The binder, an antibody Fv, covers a patch of ferrous iron transport protein A from Gammaproteobacteria. This surface takes in a strand, loop and helix in succession, a second short helix, and residues near both ends of the chain. The structures and outcomes here are computed predictions, and none comes from an assay.

Target: MTISFCSLKPGESAQLVEYRDVPHDYQQHLESMGLTVGTWFCVERIAPLGDPMQIRLRGFSLGLRKQEASGLRVIKR

Starting binder: VH: QVQLKESGPDLVQPSQTLSLTCTVSGFSVTSYGVHWVRQPPGKGLEWVGTLESGGKTNYNSALKSRLSISRDTSKNQVFLKLSSLETEDTAMYYCTRRPVWDGSENGVSYWGQGTSVTVSS VL: DIQMTQTTSSLSASLGDRVTFSCRASQDVEDELNWYQQKPDGTVKLLIFYTSNLASGVPSRFSGSGSGTDYSLTIANLEQEDFATYFCQQLVNLPYTFGSGTKLEIK

In silico complex, binder last:
Amino acid sequence: MTISFCSLKPGESAQLVEYRDVPHDYQQHLESMGLTVGTWFCVERIAPLGDPMQIRLRGFSLGLRKQEASGLRVIKR
Amino acid sequence: QVQLKESGPDLVQPSQTLSLTCTVSGFSVTSYGVHWVRQPPGKGLEWVGTLESGGKTNYNSALKSRLSISRDTSKNQVFLKLSSLETEDTAMYYCTRRPVWDGSENGVSYWGQGTSVTVSS
Amino acid sequence: DIQMTQTTSSLSASLGDRVTFSCRASQDVEDELNWYQQKPDGTVKLLIFYTSNLASGVPSRFSGSGSGTDYSLTIANLEQEDFATYFCQQLVNLPYTFGSGTKLEIK
Repeated sequence: MTISFCSLKPGESAQLVEYRDVPHDYQQHLESMGLTVGTWFCVERIAPLGDPMQIRLRGFSLGLRKQEASGLRVIKR
Repeated sequence: QVQLKESGPDLVQPSQTLSLTCTVSGFSVTSYGVHWVRQPPGKGLEWVGTLESGGKTNYNSALKSRLSISRDTSKNQVFLKLSSLETEDTAMYYCTRRPVWDGSENGVSYWGQGTSVTVSS
Repeated sequence: DIQMTQTTSSLSASLGDRVTFSCRASQDVEDELNWYQQKPDGTVKLLIFYTSNLASGVPSRFSGSGSGTDYSLTIANLEQEDFATYFCQQLVNLPYTFGSGTKLEIK
């Protein structure tokens, strides 16, 4: 079942399945960091107000703000 | 400056196809998605569909069987076609760009002024 | 589809008042909730995006709050230009549905 990236909780793993209505340049930026459709990642932490979300993929951490990542659709493990 | 402007016929007949154009300046339709929203007289806003920057379409399920959204990237235009028109399709039609947070245009959403379409015999 | 409910169709208020608009979603919308102002001539502008972020050029007397399924827009110290119709919209799931709107009228 596909859900929003923004609904994930710390410790959960998910696979990116779609970039939905994401600005072209921001999608290219995330893809250059290795976050491509089909990539698995794990949520490491979320700041107390729910933003930013820190994820781990391919051996490094990436911080995402929810408004920047609102179009990322995922399948939770 | 960013501008979206809707154009098309103001009066069409039932069973015909509505064709609207959104002419965009100030950004490329390949960089940002364009949404169509409509508002029947005296009623609320209804999301119609989106053409995403990469060319993918998403349609409101209520309209999907009659709806086609496309673009001409060389003219920087987005098109809405709605077939098998009914009187309930009478509405103000808007094209808009969803607000984004990318560091350059934080918290800005652009709406066209709208174009009025009446479906009547 | 996610239903967005604005149960109050109109509010009456006076200049200088504080008013609050409510918007309820049929399921969690993950703070992906915008507020819009529509003037009588049909022009629409964004006020608040992602629940609480003030759009560019919008006066600080506007604020947004909420989480999960319950969201609010507040206007403090009403001014003449604030008498308009206010819509919420969720952007978490397709179709990106709007609330039915609440019209703010001068008392």

Numbering runs sequentially along each chain. Binder positions are marked heavy or light, and the partners they touch are the target's. Each trial is compared with the parent sequence, the best design up to that point.

## Trial 1: light 94

Q: Light Leu94 rests against Arg20. Does p.Leu94Met give the target a stronger partner than the parent sequence?

A: No, a weaker one is predicted. Methionine still meets Arg20, but neighbouring light Asn93 loses its hydrogen bond to Arg73. Branched leucine may steady this loop better than flexible methionine.

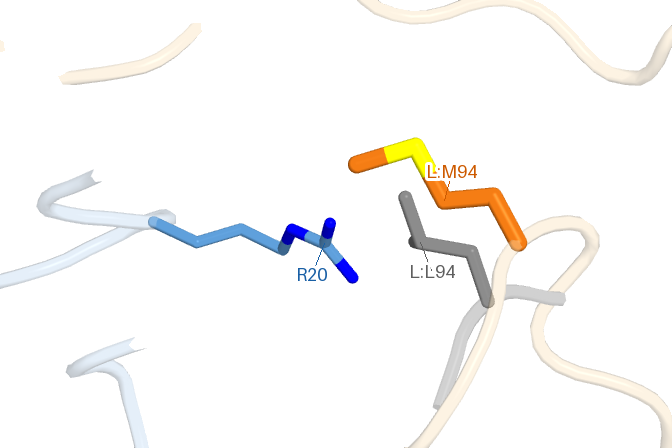
Light p.Leu94Met beside Arg20, with the old side chain gray, the new one orange and the target blue. Dashes in these pictures mark polar contacts in a single prediction; the text counts only contacts that most of the models share.

## Trial 2: light 93

Q: Light Asn93 hydrogen-bonds to Arg73. Is p.Asn93Trp likely to reinforce the interaction?

A: No, predicted binding is left much as is, so asparagine stays. Tryptophan only grazes Thr2 and Arg73. The hydrogen bond seems dispensable, so its loss alone may not explain trial 1.

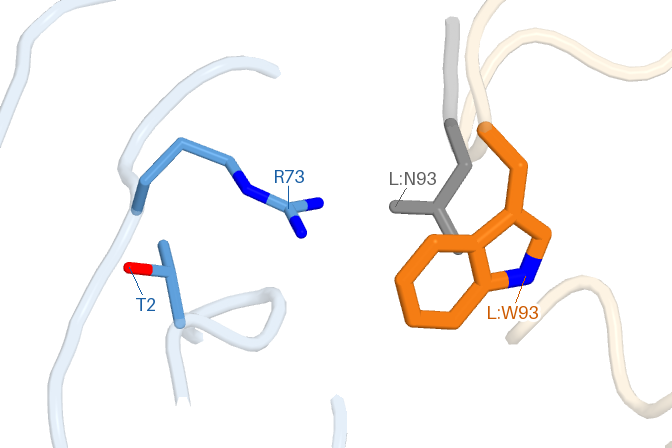
Light p.Asn93Trp with target Thr2 and Arg73.

## Trial 3: light 30

Q: Light Glu30 lies against Ser7. What is the verdict on p.Glu30Asn: tighter, looser or the same binding?

A: Tighter, as modelled, and the replacement enters the parent sequence. Asparagine also touches Ser7, so the contacts do not explain the gain. A shorter, neutral side chain may cost less to shield from water.

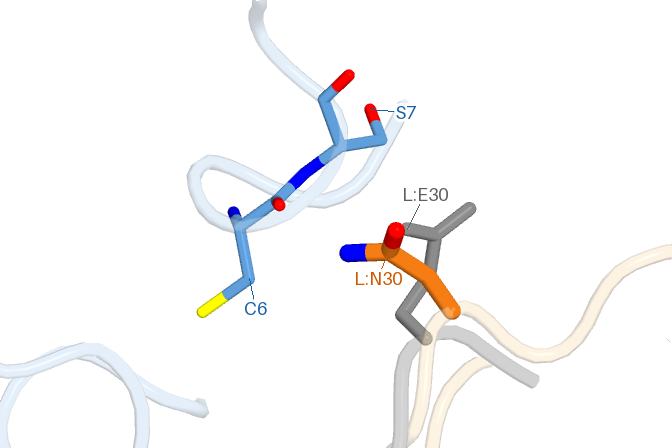
Light p.Glu30Asn with target Cys6 and Ser7.

## Trial 4: heavy 33

Q: Heavy Gly33 just brushes Asp21. Would you keep the p.Gly33Asp variant or drop it?

A: Drop it; predicted binding suffers badly. No reliable placement on the target emerges. Aspartate probably crowds a spot that had no side chain, while its charge repels Asp21.

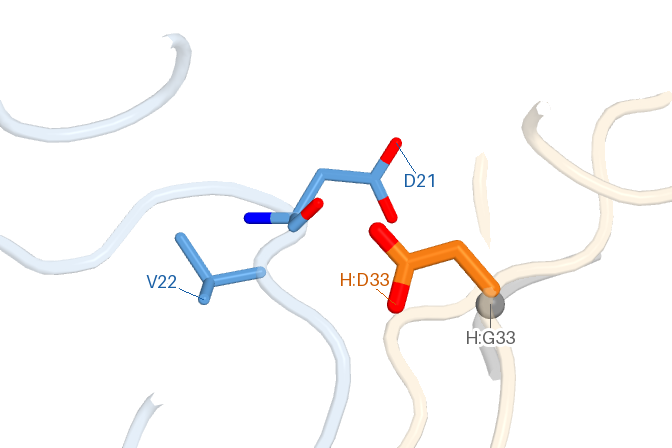
Heavy p.Gly33Asp laid onto the earlier design's pose, with target Asp21 and Val22.

## Trial 5: heavy 100

Q: Heavy Val100 sits against Pro23. With p.Val100Phe, does the binder become less sticky toward the target?

A: No, it is predicted to become stickier, and phenylalanine is carried forward. The ring reaches Tyr26 and Glu68 as well as Pro23, and heavy Arg98 picks up a hydrogen bond to Ser70. The larger side chain probably fills space between the two helices that valine leaves open.

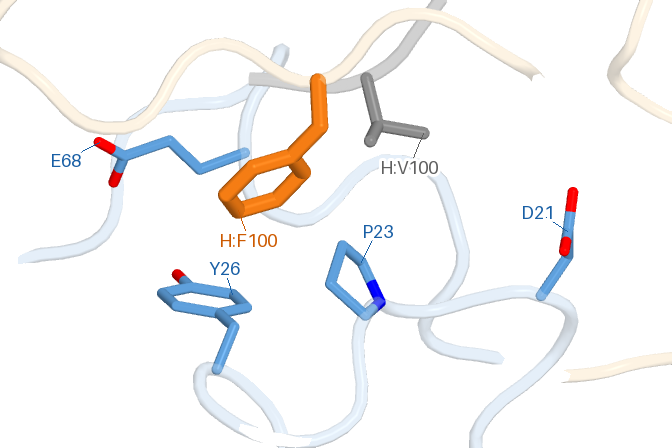
Heavy p.Val100Phe with target Asp21, Pro23, Tyr26 and Glu68.

## Trial 6: light 32

Q: Light Glu32 hydrogen-bonds to Ser4 and touches Ser70. Does p.Glu32Tyr make a stronger partner for the target?

A: No, a much weaker one is predicted. Tyrosine contacts Cys6, Lys66 and Ser70 and hydrogen-bonds to the backbone of Lys66, Ala69 and Ser70. However, the Ser4 bond disappears and light Tyr50 loses touch with Cys6. The new contacts may come at the price of a strained fit.

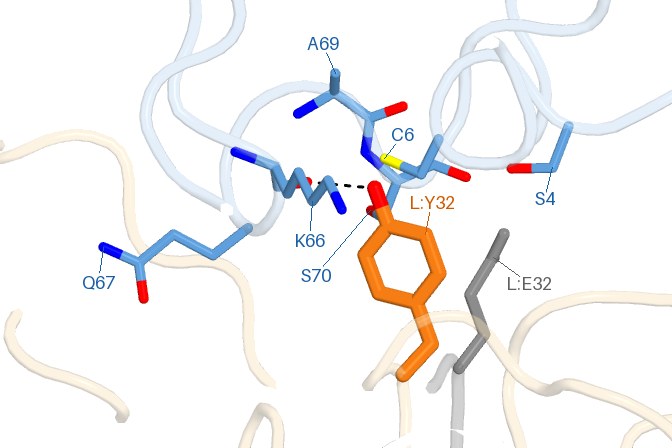
Light p.Glu32Tyr with target Ser4, Cys6, Lys66, Ala69 and Ser70.

## Trial 7: heavy 31 and light 50

Q: Heavy Ser31 shares a backbone hydrogen bond with His24, and light Tyr50 lies against Cys6, Lys66 and Gln67. Are heavy p.Ser31Gln and light p.Tyr50Phe together likely to reinforce the interaction?

A: Yes, it is predicted to be reinforced, and both join the parent sequence. Glutamine keeps the His24 bond and settles against Asp25, hydrogen-bonding to its side chain and backbone. Phenylalanine keeps the contacts of tyrosine. Longer polar reach may help, as may shedding a hydroxyl, but the contributions cannot be separated.

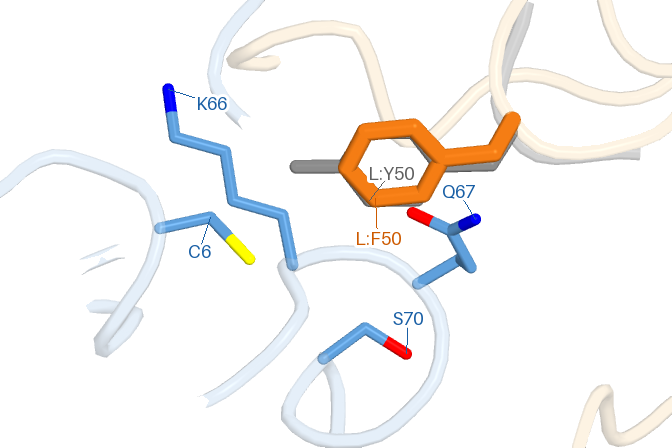
Light p.Tyr50Phe with target Cys6, Lys66, Gln67 and Ser70.

## Trial 8: heavy 56

Q: Heavy Lys56 forms a salt bridge with Glu18. Is binding tighter, looser or the same with p.Lys56Tyr?

A: Far looser, by prediction. Tyrosine finds no lasting contact. Heavy Glu52 also lies near Glu18, so lysine probably both attracts the target and softens the repulsion between these acids.

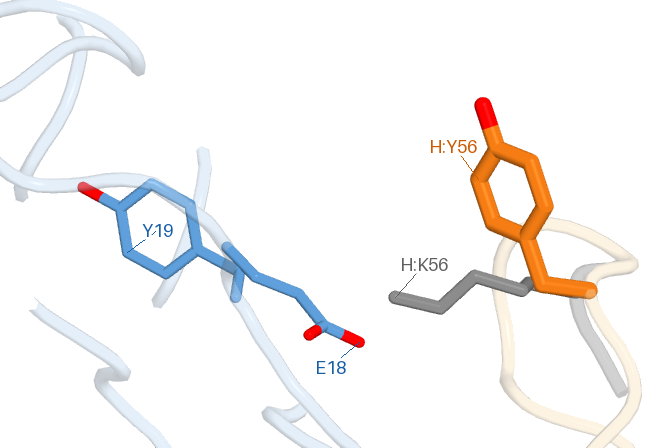
Heavy p.Lys56Tyr with target Glu18 and Tyr19.

## Trial 9: light 32

Q: In the current parent sequence, light Glu32 bonds to Ser4 and touches Cys6 and Ser70. Would you keep or drop p.Glu32Tyr in this setting?

A: Drop it; computed binding suffers greatly. The binder takes a different pose, with tyrosine against Leu57, Arg58 and Phe60. Together with trial 6, this suggests that the bulky ring sits poorly in glutamate's polar niche.

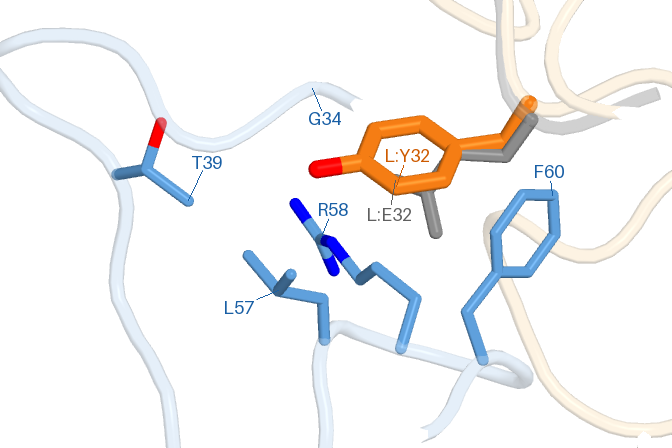
Light p.Glu32Tyr, with the old binder laid onto the new pose, beside target Leu57, Arg58 and Phe60.

## Trial 10: light 96

Q: Light Tyr96 makes only glancing contact with Arg20. Does p.Tyr96Leu leave the binder less sticky?

A: No, it is modelled as about equally sticky, and tyrosine remains. Leucine has no steady partner, but the backbones of light Leu91 and Val92 gain hydrogen bonds to Arg20. Either the ring contributes little or these bonds compensate for it.

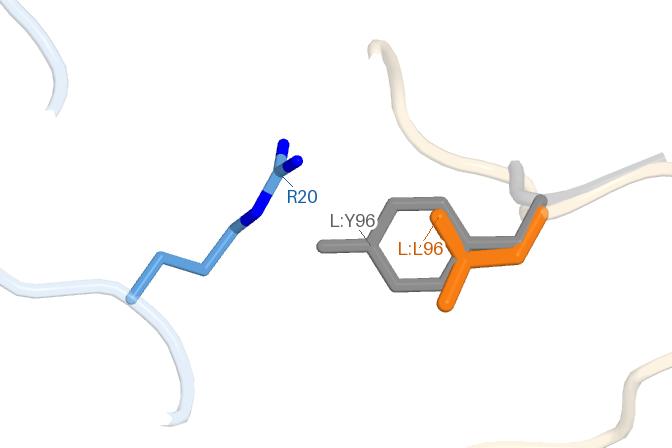
Light p.Tyr96Leu with target Arg20.

## Trial 11: heavy 53 and 98

Q: Heavy Ser53 hydrogen-bonds to the Val22 backbone, and heavy Arg98 presses against Asp21 in a salt bridge. Do p.Ser53Asn and p.Arg98Glu together give the target a stronger partner?

A: No, the prediction is a far weaker one, with no dependable pose. Glutamate would face Asp21 with a like charge, and asparagine may be too large for serine's place. Either could be responsible.

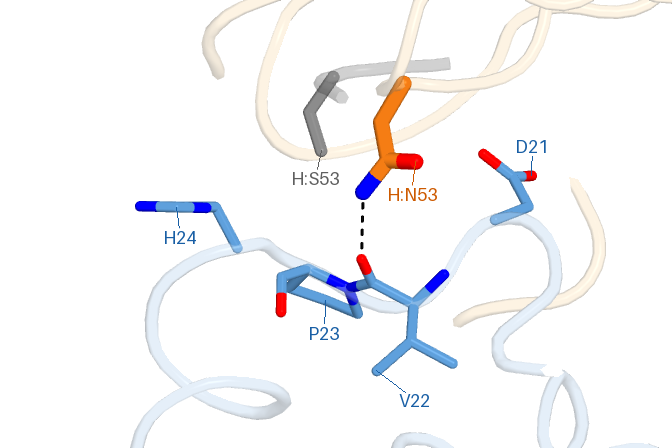
Heavy p.Ser53Asn with target Asp21, Val22, Pro23 and His24.

## Trial 12: heavy 31 and 98

Q: Heavy Gln31 bonds to His24 and Asp25, while heavy Arg98 pairs with Asp21. Is the interaction likely to be reinforced by p.Gln31Asn with p.Arg98Ile?

A: No, it is predicted to be severely undermined. The binder has no convincing placement. Isoleucine cannot form a salt bridge, and asparagine may fall short of Asp25. Losing Arg98 is a plausible cause shared with trial 11, though neither trial isolates it.

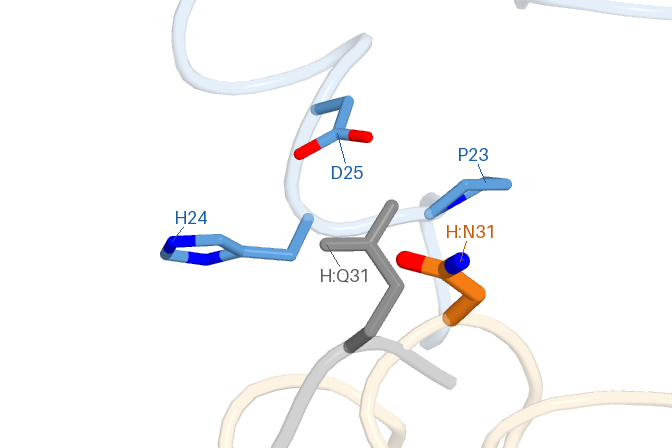
Heavy p.Gln31Asn with target Pro23, His24 and Asp25.

## Trial 13: heavy 53

Q: Heavy Ser53 bonds to the backbone of Val22. What is the verdict on p.Ser53Glu alone: tighter, looser or the same?

A: Much looser in the prediction, again without a trustworthy pose. Glutamate, like asparagine, is larger than serine and may not fit so close to the target's backbone. It also brings negative charge toward Asp21.

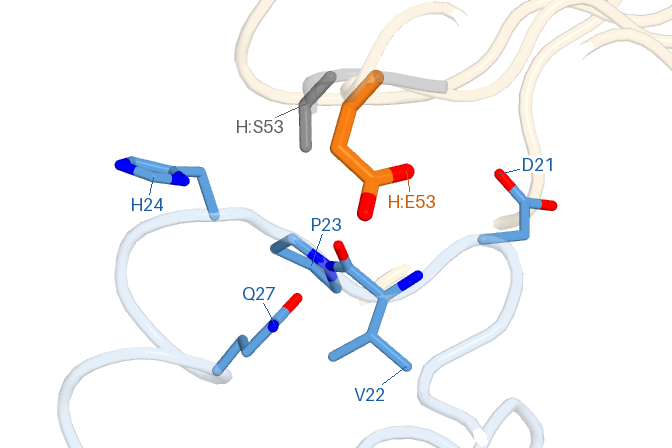
Heavy p.Ser53Glu with target Asp21, Val22, Pro23, His24 and Gln27.

## Trial 14: heavy 101

Q: Heavy Trp101 lies across Arg65, Gln67 and Glu68. Would you keep the p.Trp101Gln variant or drop it?

A: Keep it; predicted binding improves, making this the new parent sequence. Glutamine hydrogen-bonds to Glu68, and light Phe49, a framework residue, now meets Gln67. This polar stretch seems better served by an amide than by a large ring.

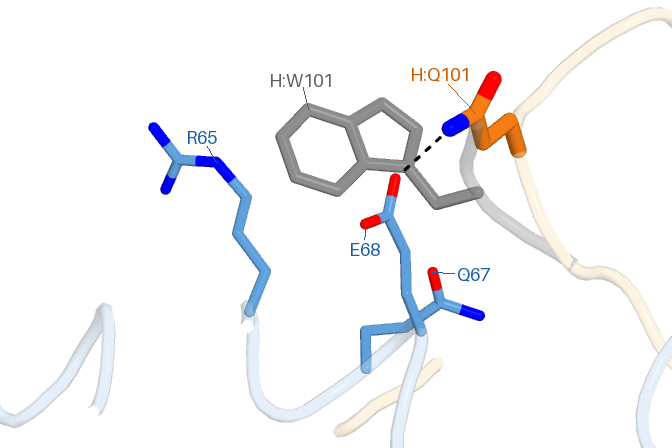
Heavy p.Trp101Gln with target Arg65, Gln67 and Glu68.

## Trial 15: light 30

Q: Light Asn30 touches Cys6 and Ser7. With p.Asn30Ser, does the binder become less sticky?

A: No, it is expected to be about equally sticky, so asparagine is retained. Serine touches the same residues, and heavy His35 gains packing against Asp21. Being small and neutral may matter more here than having an amide.

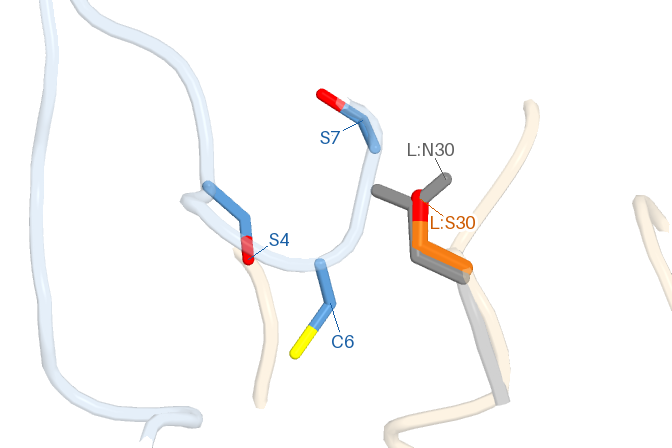
Light p.Asn30Ser with target Ser4, Cys6 and Ser7.

## Trial 16: heavy 32 and light 53

Q: Heavy Tyr32 rests on Pro23, and light Asn53 skims Gln67. Do heavy p.Tyr32Leu and light p.Asn53Glu give the target a stronger partner?

A: No, a much weaker one is computed. Leucine still meets Pro23, while glutamate forms a salt bridge with Lys66 but also approaches Asp51. Hydrogen bonds appear elsewhere, to Ser4, Ser7 and Ser70, yet heavy Phe100 loses Tyr26 and light Asn30 no longer packs against Cys6 and Ser7. Charge repulsion or the missing ring could disturb the fit, and neither replacement is tested alone.

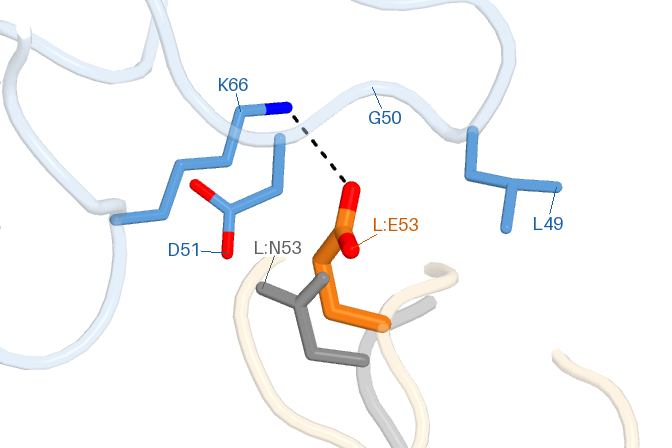
Light p.Asn53Glu, with the old binder laid onto the new pose, beside target Asp51 and Lys66.

## What the target wants

The best design comes from trial 14. It carries heavy p.Ser31Gln, p.Val100Phe and p.Trp101Gln with light p.Glu30Asn and p.Tyr50Phe. Its interface is confidently modelled, and its predicted binding is far better than at the start.

Final binder: VH: QVQLKESGPDLVQPSQTLSLTCTVSGFSVTQYGVHWVRQPPGKGLEWVGTLESGGKTNYNSALKSRLSISRDTSKNQVFLKLSSLETEDTAMYYCTRRPFQDGSENGVSYWGQGTSVTVSS VL: DIQMTQTTSSLSASLGDRVTFSCRASQDVNDELNWYQQKPDGTVKLLIFFTSNLASGVPSRFSGSGSGTDYSLTIANLEQEDFATYFCQQLVNLPYTFGSGTKLEIK

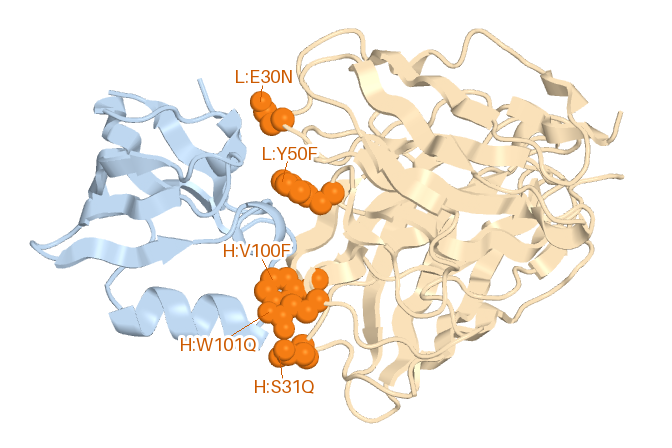
The final complex, with the target pale blue, the binder pale orange and side chains that differ from the start as orange spheres.

The predictions favor positive charges facing the target's acids: heavy Lys56 at Glu18 and, on less direct evidence, heavy Arg98 at Asp21, which heavy His35 also hydrogen-bonds. Beside that loop, they favor tiny residues, heavy Gly33 and Ser53. Pro23 is covered by aromatic rings, heavy Tyr32 and Phe100, with the latter extending to Tyr26 and Glu68. Glutamine suits heavy 101, bonding to Glu68, and appears to suit heavy 31 at Asp25.

On the light chain, the predictions favor a small neutral residue at 30, glutamate at 32 and leucine at 94, while Phe50 covers Cys6, Lys66 and Gln67. Light 93 and 96 tolerate the replacements tried. The predictions argue against larger or acidic side chains at heavy 33 and 53, tyrosine at light 32, and giving up the salt bridges to Glu18 and Asp21.